Tuning a nanobody against a transcriptional repressor from the Microgenomates group

The target is a transcriptional repressor from the Microgenomates group, and the binder is a nanobody.

Target sequence: MNLDLTLSSLRDKGYKITNVRKEVVGIFSKADKPLSAGEVHNILQTSGLSVNKTTVYRELVFLLKAGCLIEVNLKPKEISYESKDLMHHHHLVCETCGKVDNVTNCLAKELEEDVLKKKGFKISRHSLEFYGTCADCSKKA

Starting nanobody: QVQLQESGGGLVQAGGSLRLSCAASGSTDILGRMGWYRQAPGKQREFVAISNLVTVKYAGSVKGRFTISRDNAKNTVYLQMNSLEPEDTAVYYCNVVDFGDDYWGQGTQVTVSA

Predicted complex (target, then binder):
Amino acid sequence: MNLDLTLSSLRDKGYKITNVRKEVVGIFSKADKPLSAGEVHNILQTSGLSVNKTTVYRELVFLLKAGCLIEVNLKPKEISYESKDLMHHHHLVCETCGKVDNVTNCLAKELEEDVLKKKGFKISRHSLEFYGTCADCSKKA
Amino acid sequence: QVQLQESGGGLVQAGGSLRLSCAASGSTDILGRMGWYRQAPGKQREFVAISNLVTVKYAGSVKGRFTISRDNAKNTVYLQMNSLEPEDTAVYYCNVVDFGDDYWGQGTQVTVSA
């Protein structure tokens, strides 16, 4: 997600770009992993924007409906959000500490191309998540 | 502080329909994940349906028969239950997850007679 291109696209569609909206788009333009609403709220607070929970949810709903974000279910009781442009990133979930990281899998694109070539089936989406133990938790033996 | 109140449970014959409601009070804010779980006698509580901010998910056993919806202006989540079967008999619980906080209703009984 590119910050300036996203803001320009939203303006072209007639949406107002408030300071909060610009900052939320900025958060996701820099993010390399899914973020929860609480994490977005904390980042905004740390950057000096005092917003309430409803404002955070309102901006997330807006960006989801505008097609800029997707909802990602990585934990049983917590939804996260990420840029739609990161859909081919696969998530690594530490079962010990709950840390979430990303890996990009170029082989998934090769598989999708091979399936289309061999079966004529055009894959529109896939979901692949990995669960295990992160490096930090593995070192604490 | 969020408080949840379920309503709409009751007794219905197989093939019938019920609509459950869960109203959240104590907050005017939009709530995050809202959902329904159920617990039959002697069984563990199981997932039925959830409504995220824009997407929904269903347990396989209820997909196509149950529909979850939400009204953020009223902080209310609904569960439309069609084509009810005796196996759907359970206490149905409303659940809300908001900024990591987990809230549960008291439950409403649904009984489906053969």

Every structure and every change in binding described here is a prediction, obtained by modelling each interface and scoring it, not by measurement; whether any of these designs really binds is unknown. Residues are numbered sequentially along each chain.

The first round started from the nanobody above, the current lead, and made three substitutions: tyrosine in place of Gly32 in the first binding loop (CDR1), histidine in place of Leu53 in the second (CDR2), and isoleucine in place of Asp98 in the third (CDR3). Gly32 made only slight contact with target Tyr57. Leu53 packed against target Tyr57, Leu60, Val61, Leu64 and Tyr81, while its backbone hydrogen-bonded to target Glu71. Asp98 hydrogen-bonded to target Tyr57 and packed on it. Predicted affinity for the triple variant went down sharply, and the lead was kept. The model settled on no reliable interface, so no new contacts can be described. Putting a polar histidine among those greasy side chains probably hurt, though the three changes cannot be separated.

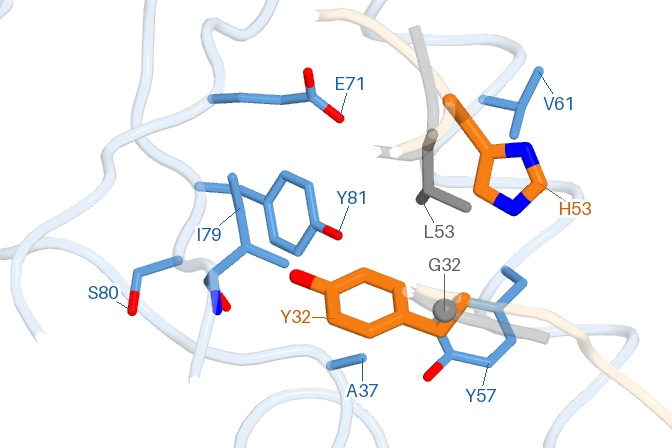
Histidine in place of Leu53 and tyrosine in place of Gly32, laid onto the earlier design's pose near target Tyr57, Val61, Glu71 and Tyr81, with old side chains gray, new ones orange and target residues blue. Each close-up shows one of several predicted models, with close polar atoms joined by dashes; only those that persist from model to model count as bonds in the text.

The second round tried arginine in place of Ile30 in CDR1, proline in place of Leu53 and valine in place of Phe99 in CDR3. Ile30 packed on target Thr54 and Tyr57. Phe99 filled a pocket formed by target Ala37, Gly38, His41, Lys53, Val56 and Tyr57, and its backbone hydrogen-bonded to Tyr57. In this variant, the predicted interaction with the target was severely weakened, and the lead stayed in place. Again the model gave no interface clear enough to read. Valine is smaller than phenylalanine and has no ring, so it probably left the pocket underfilled, but any of the three substitutions could have contributed.

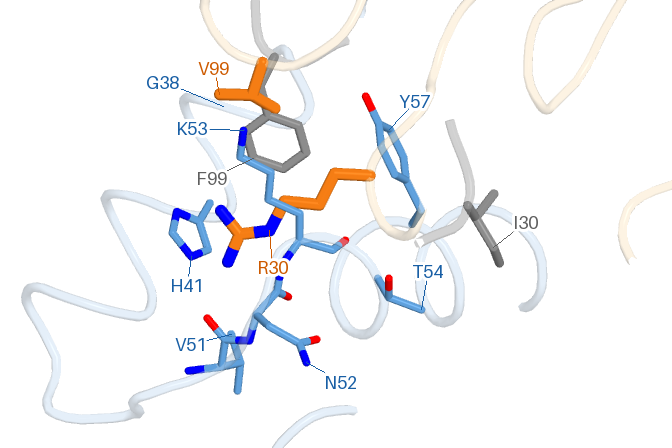
Valine in place of Phe99 and arginine in place of Ile30, laid onto the earlier design's pose near target Gly38, His41, Lys53, Thr54 and Tyr57.

The third round placed valine at Gly32 and tyrosine at Asn52, a CDR2 residue that packed on target Glu71 and Ile79. When the pair was introduced into the current lead, predicted binding to the target declined steeply, so neither was carried forward. No dependable set of contacts emerged. Both new side chains are larger than the ones they replaced, and crowding is a reasonable guess, but the model does not show where it would occur.

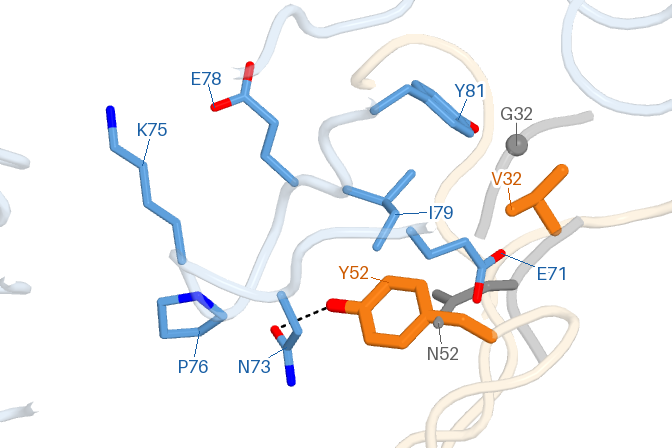
Tyrosine in place of Asn52 and valine in place of Gly32, near target Glu71, Lys75, Pro76 and Ile79.

The fourth round tested phenylalanine in place of Leu31, a CDR1 residue that only grazed target Tyr57, together with alanine in place of Asn52. Judged against the current lead, the pair conferred improved predicted binding, and it became the new lead. Phe31 still only grazed Tyr57. Ala52 kept the packing on target Ile79 but gave up Glu71. Elsewhere, the backbone of Gly100 gained a hydrogen bond to target Glu78, while Asp29 stopped packing on Thr54 and Asp98 on Tyr57. A small, nonpolar alanine may simply suit the isoleucine better, though the two changes were not tested apart.

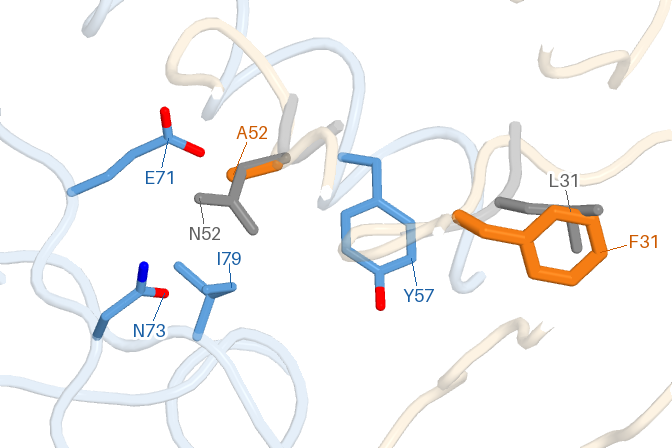
Alanine in place of Asn52 and phenylalanine in place of Leu31, near target Tyr57, Glu71 and Ile79.

The fifth round put glutamate at Gly32, whose backbone now hydrogen-bonded to target Tyr57, and glycine at Asp102, a CDR3 residue lightly touching target Lys77. Predicted affinity for the double variant went down, and the lead was retained. Glu32 reached target Tyr57 and Tyr81 with hydrogen bonds and packed on Tyr57 and Ile79, but Gly102 held no steady contact. Ala52 lost Ile79, Leu53 lost Tyr57, and the Gly100 bond to Glu78 disappeared. A side chain at position 32 may gain contacts of its own while disturbing its neighbors.

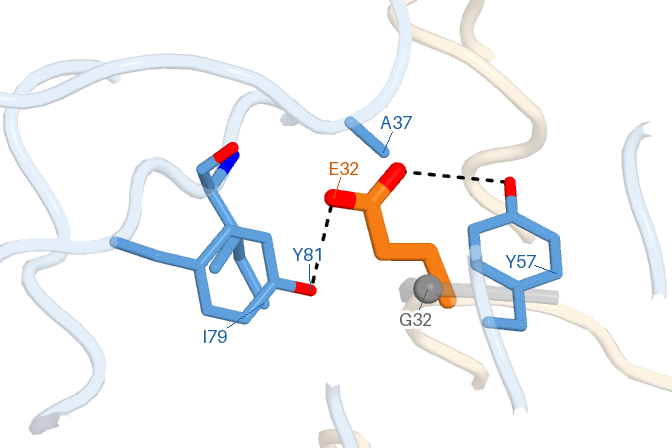
Glutamate in place of Gly32, near target Tyr57, Ile79 and Tyr81.

The sixth round substituted glutamate for Leu53 and methionine for its neighbor Val54, which packed on target Leu64, Lys65 and Glu71 and hydrogen-bonded to Glu71 through its backbone. In the double variant, the predicted interaction with the target was greatly weakened, and the lead did not change. The whole pose shifted. Glu53 kept Val61 and Leu64 but lost both target tyrosines, and Met54 lost Lys65. New contacts, including a salt bridge from Asp102 to target Lys77, did not compensate. A charged side chain probably fits poorly in Leu53's greasy surroundings.

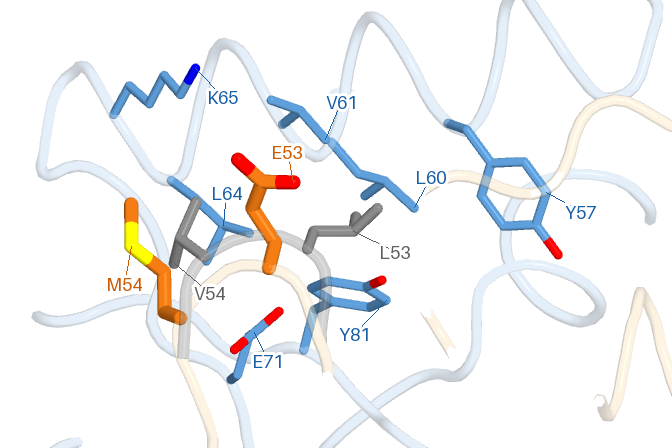
Glutamate in place of Leu53 and methionine in place of Val54, near target Tyr57, Val61, Leu64, Lys65 and Glu71.

The seventh round placed tyrosine at Asp98, which by now formed a salt bridge with target Lys53, and glutamate at Asp102. When both were introduced into the current lead, predicted binding to the target improved, and they were carried forward. Tyr98 exchanged the salt bridge for packing on target Lys53 and Tyr57, and Glu102 packed on Lys77. Asp29 gained a salt bridge with target Arg58, while Ala52 lost Ile79 and Gly100 lost its bond to Glu78. The broad aromatic ring of Tyr98 may have helped, but the pair shares the credit.

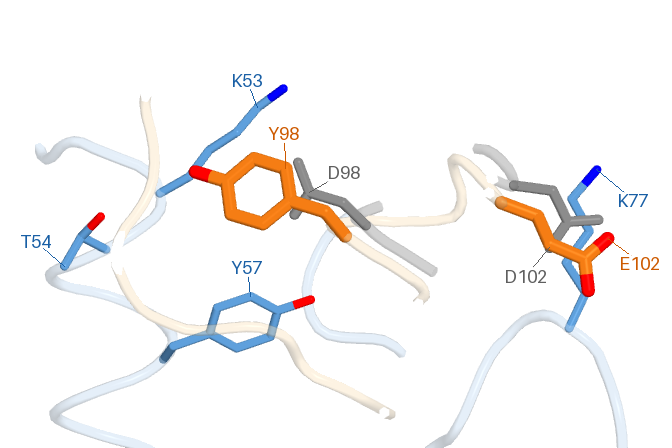
Tyrosine in place of Asp98 and glutamate in place of Asp102, near target Lys53, Tyr57 and Lys77.

The eighth round returned leucine to position 31 in place of Phe31 and put glycine at Leu53. Judged against the current lead, the pair conferred far poorer predicted binding, so the lead stood. The interface could not be modelled with confidence. Glycine has no side chain to fill the space that Leu53 occupied against target Tyr57, Val61, Leu64 and Tyr81, which is the likelier source of the damage, as Phe31 had barely touched the target.

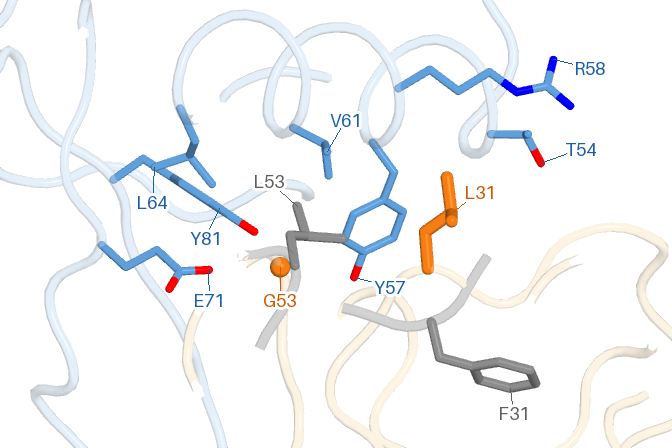
Glycine in place of Leu53 and leucine in place of Phe31, near target Tyr57, Val61, Leu64 and Tyr81.

The ninth round tried valine in place of Ile30, which packed on target Tyr57, and tyrosine in place of Gly32. Predicted affinity for this variant dropped a long way, and the lead was unchanged. Yet Val30 still packed on Tyr57 and gained a backbone hydrogen bond to it, while Tyr32 kept Gly32's backbone bond and added packing on Tyr57 and Ile79. The one listed loss was the backbone bond from Phe99 to Tyr57. These contacts do not account for so large a fall.

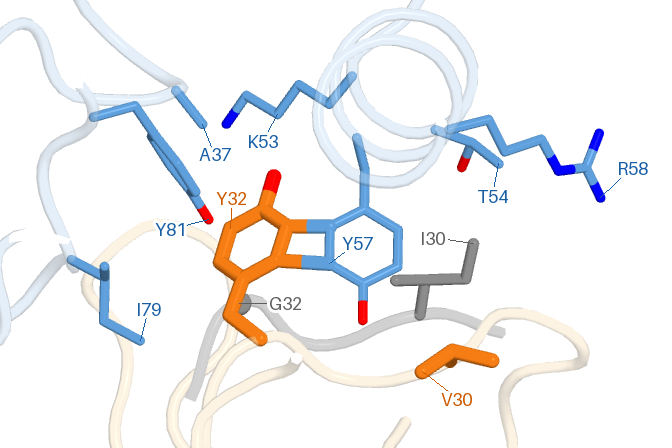
Tyrosine in place of Gly32 and valine in place of Ile30, near target Thr54, Tyr57, Ile79 and Tyr81.

The tenth round combined arginine at Leu53, methionine at Val97, a CDR3 residue lightly touching target Tyr57 and Lys77, and tyrosine at Phe99. In the triple variant, the predicted interaction with the target was drastically weakened, and nothing was carried forward. No trustworthy pose was available to compare. As with histidine and glutamate, a polar side chain at position 53 probably sits badly among greasy neighbors, but the other two substitutions may also have done harm.

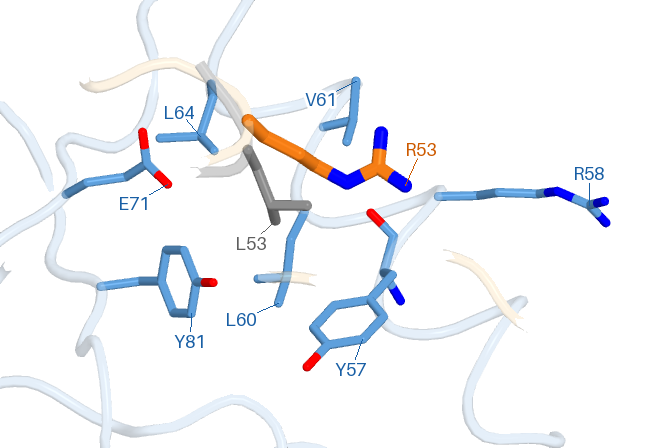
Arginine in place of Leu53, laid onto the earlier design's pose near target Tyr57, Val61, Leu64, Glu71 and Tyr81.

The eleventh round retried tyrosine at Phe99, now with aspartate at Ile50, a CDR2 residue packed on target Lys75. When the pair was introduced into the current lead, predicted binding to the target declined, and the lead remained. Asp50 had no steady contact. Tyr99 gained a hydrogen bond to the backbone of Lys53 but lost its packing on His41 and Val56. Arg33 also lost hydrogen bonds to the backbones of target Leu74 and Lys75. The added hydroxyl may suit this pocket less well than a plain ring.

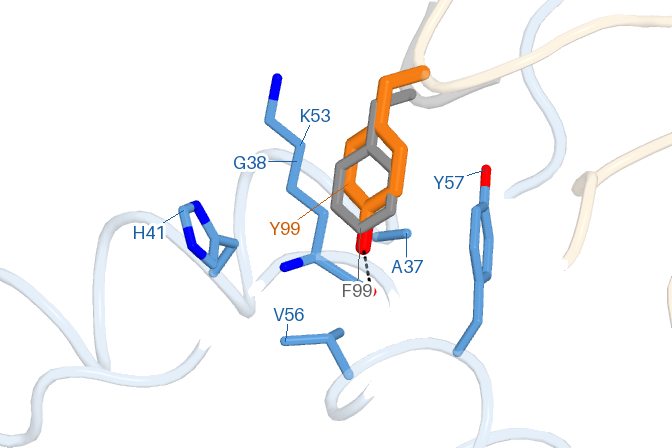
Tyrosine in place of Phe99, near target Ala37, Gly38, His41, Lys53, Val56 and Tyr57.

The twelfth round changed three positions: serine for Arg33 in CDR1, arginine for Lys57 in CDR2 and threonine for Val97. Arg33 hydrogen-bonded to the backbones of target Leu74, Lys75 and Pro76 and packed on Ile79; Lys57 packed on Leu74. Judged against the current lead, the trio conferred far better predicted binding, and it became the new lead. Ser33 barely made contact, but Arg57 hydrogen-bonded to the backbone of Leu74 and Thr97 packed on Pro76. Binder residues Tyr37 and Ile50 also gained Pro76, and Ala52 regained Ile79. The smaller serine may have let neighbors settle against the proline.

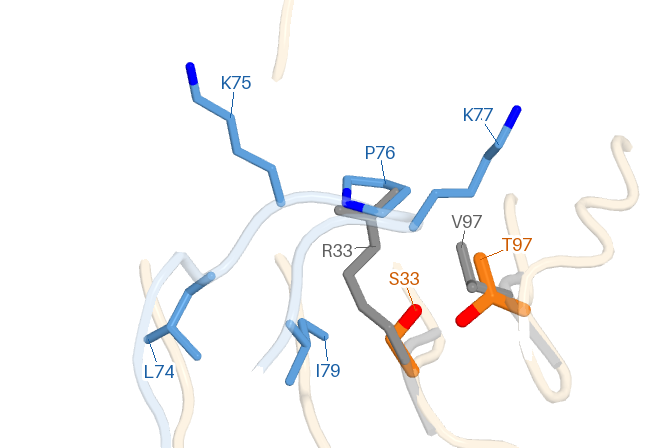
Serine in place of Arg33 and threonine in place of Val97, near target Leu74, Lys75, Pro76 and Ile79.

The thirteenth round put methionine at Thr55, which hydrogen-bonded to target Glu71 through both backbone and side chain and packed on Glu71 and Leu74, and phenylalanine at Asn95, a CDR3 residue packed on target Pro76. Predicted affinity for the double variant fell heavily, and the lead was kept. Met55 retained only the backbone bond, since its side chain is a poor hydrogen-bonding partner. Phe95 moved to Lys77, and Tyr37 and Ile50 left Pro76 for Lys77 as well. Either change could be responsible.

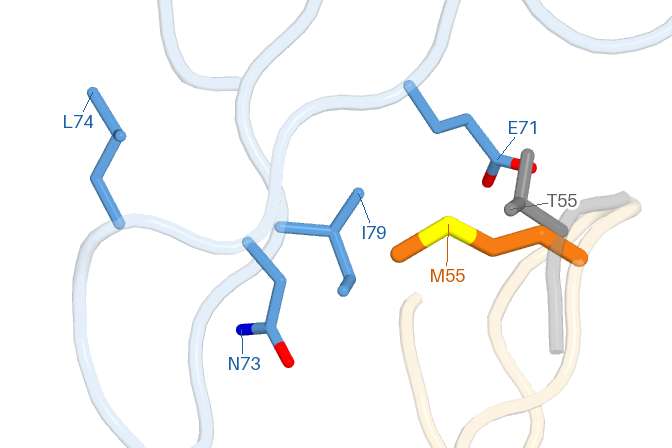
Methionine in place of Thr55, near target Glu71, Asn73 and Leu74.

The fourteenth round tried serine in place of Asp29, the CDR1 partner of target Arg58, and arginine in place of Ala52. In this variant, the predicted interaction with the target was much weaker, and the lead held. Uncharged Ser29 could not keep the salt bridge and barely touched Thr54. Arg52 packed on Glu71 and Ile79, yet Tyr37 and Ile50 lost Pro76. The lost charge pairing and the bulk at position 52 are both plausible causes.

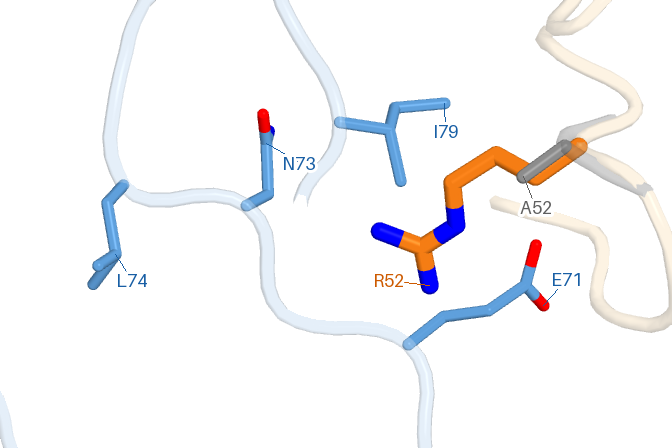
Arginine in place of Ala52, near target Glu71, Leu74 and Ile79.

The fifteenth round placed proline at Arg57 and aspartate at Glu102. When both were introduced into the current lead, predicted binding to the target declined, and neither was kept. Pro57 still packed on Leu74 but lost the hydrogen bond to its backbone, which proline's side chain cannot make. Asp102 packed on Pro76 and Lys77 and formed a salt bridge with Lys77. That gain did not offset the losses, which included Ile50's packing on Lys75 and Pro76.

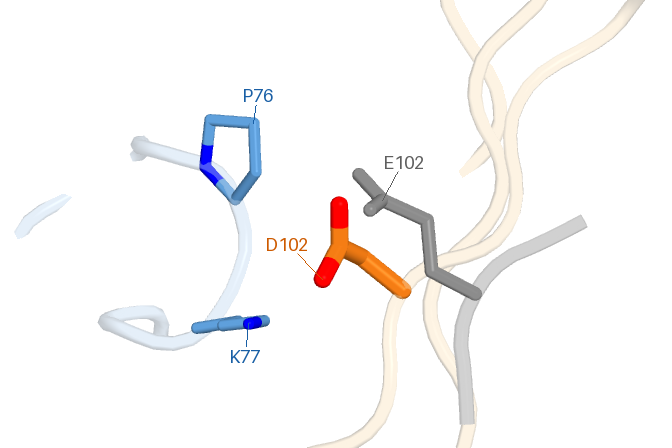
Aspartate in place of Glu102, near target Pro76 and Lys77.

The sixteenth round substituted valine for Thr97, aspartate for Tyr98 and aspartate for Glu102. Judged against the current lead, the trio conferred far weaker predicted binding, so the lead persisted. Val97 still packed on Pro76, and Asp102 gained a salt bridge with Lys77, but Asp98 only brushed Lys53 and Tyr57. Losing the aromatic ring at position 98 is the likeliest explanation, though not an isolated one.

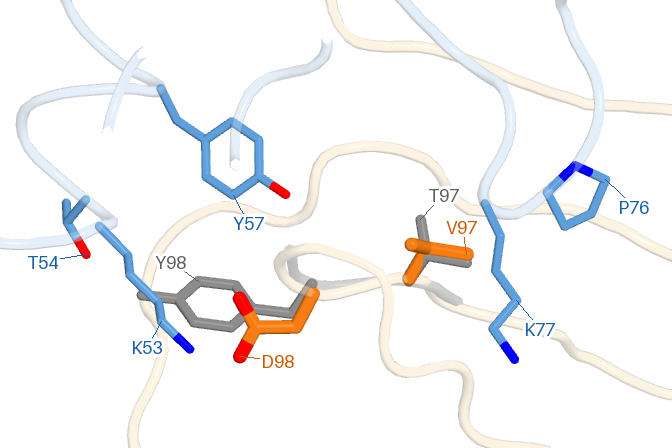
Valine in place of Thr97 and aspartate in place of Tyr98, near target Lys53, Tyr57, Pro76 and Lys77.

The seventeenth round tested glutamine at Asp29 and histidine at Ala52. Predicted affinity for the pair went down by a wide margin, and the lead was again retained. Gln29, which carries no charge, only skimmed Thr54 and Arg58. His52 still packed on Ile79, but Tyr37 and Ile50 once more lost Pro76. A new salt bridge from Glu102 to Lys77 did not make up the difference.

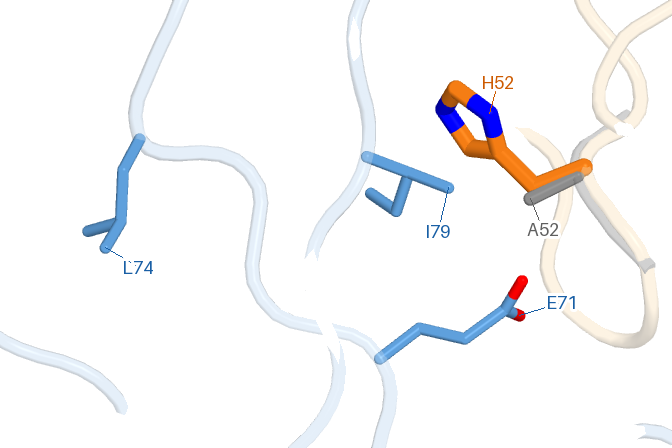
Histidine in place of Ala52, near target Glu71, Leu74 and Ile79.

The eighteenth round put tyrosine at Gly100, a CDR3 residue just touching target Lys77, and lysine at Glu102, which packed on it. In the double variant, the predicted interaction with the target was profoundly weakened, and the lead was not replaced. The model offered no firm pose. Lysine beside target Lys77 would set two positive charges against each other, a probable penalty, but the bulk of Tyr100 may matter too.

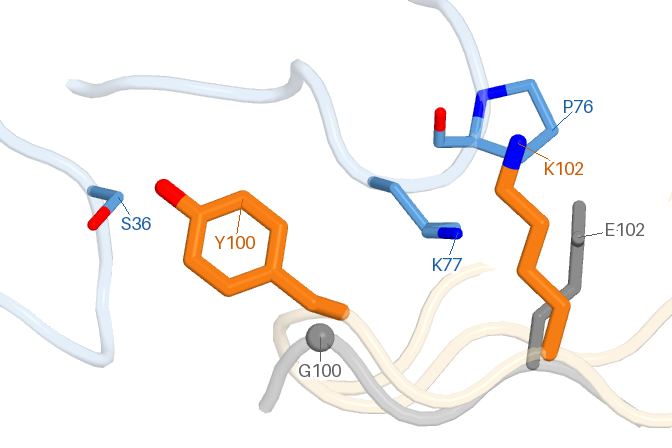
Tyrosine in place of Gly100 and lysine in place of Glu102, laid onto the earlier design's pose near target Pro76 and Lys77.

The best design overall was therefore the one from the twelfth round, predicted to bind far better than the starting nanobody. It carries Phe31, Ser33, Ala52, Arg57, Thr97, Tyr98 and Glu102.

Final nanobody: QVQLQESGGGLVQAGGSLRLSCAASGSTDIFGSMGWYRQAPGKQREFVAISALVTVRYAGSVKGRFTISRDNAKNTVYLQMNSLEPEDTAVYYCNVTYFGDEYWGQGTQVTVSA

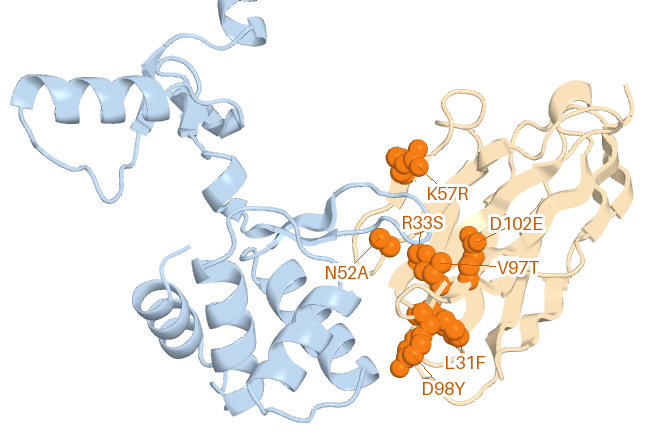
The whole complex, with the target pale blue, the nanobody pale orange and the side chains that differ from the start shown as orange spheres.

What this target wants, as far as the predictions show, is a greasy core with matched polar contacts around it. They favor leucine at position 53, where histidine, proline, glutamate, glycine and arginine all accompanied large losses, and phenylalanine at 99, where valine and tyrosine fared worse. They favor a small alanine at 52 over asparagine, tyrosine, arginine or histidine, and glycine at 32 over any side chain tried. Tyrosine suits 98, beside target Lys53 and Tyr57. Around this core, Asp29 can pair with target Arg58, Thr55 with Glu71, and Arg57 with the backbone of Leu74, while Ile50, Asn95 and Thr97 rest on Pro76. Near Lys77, glutamate at 102 is favored and lysine looks risky; an extra salt bridge there did not rescue a variant. Most of these changes were tested in combination, so each preference is a lead to follow, not a proven rule.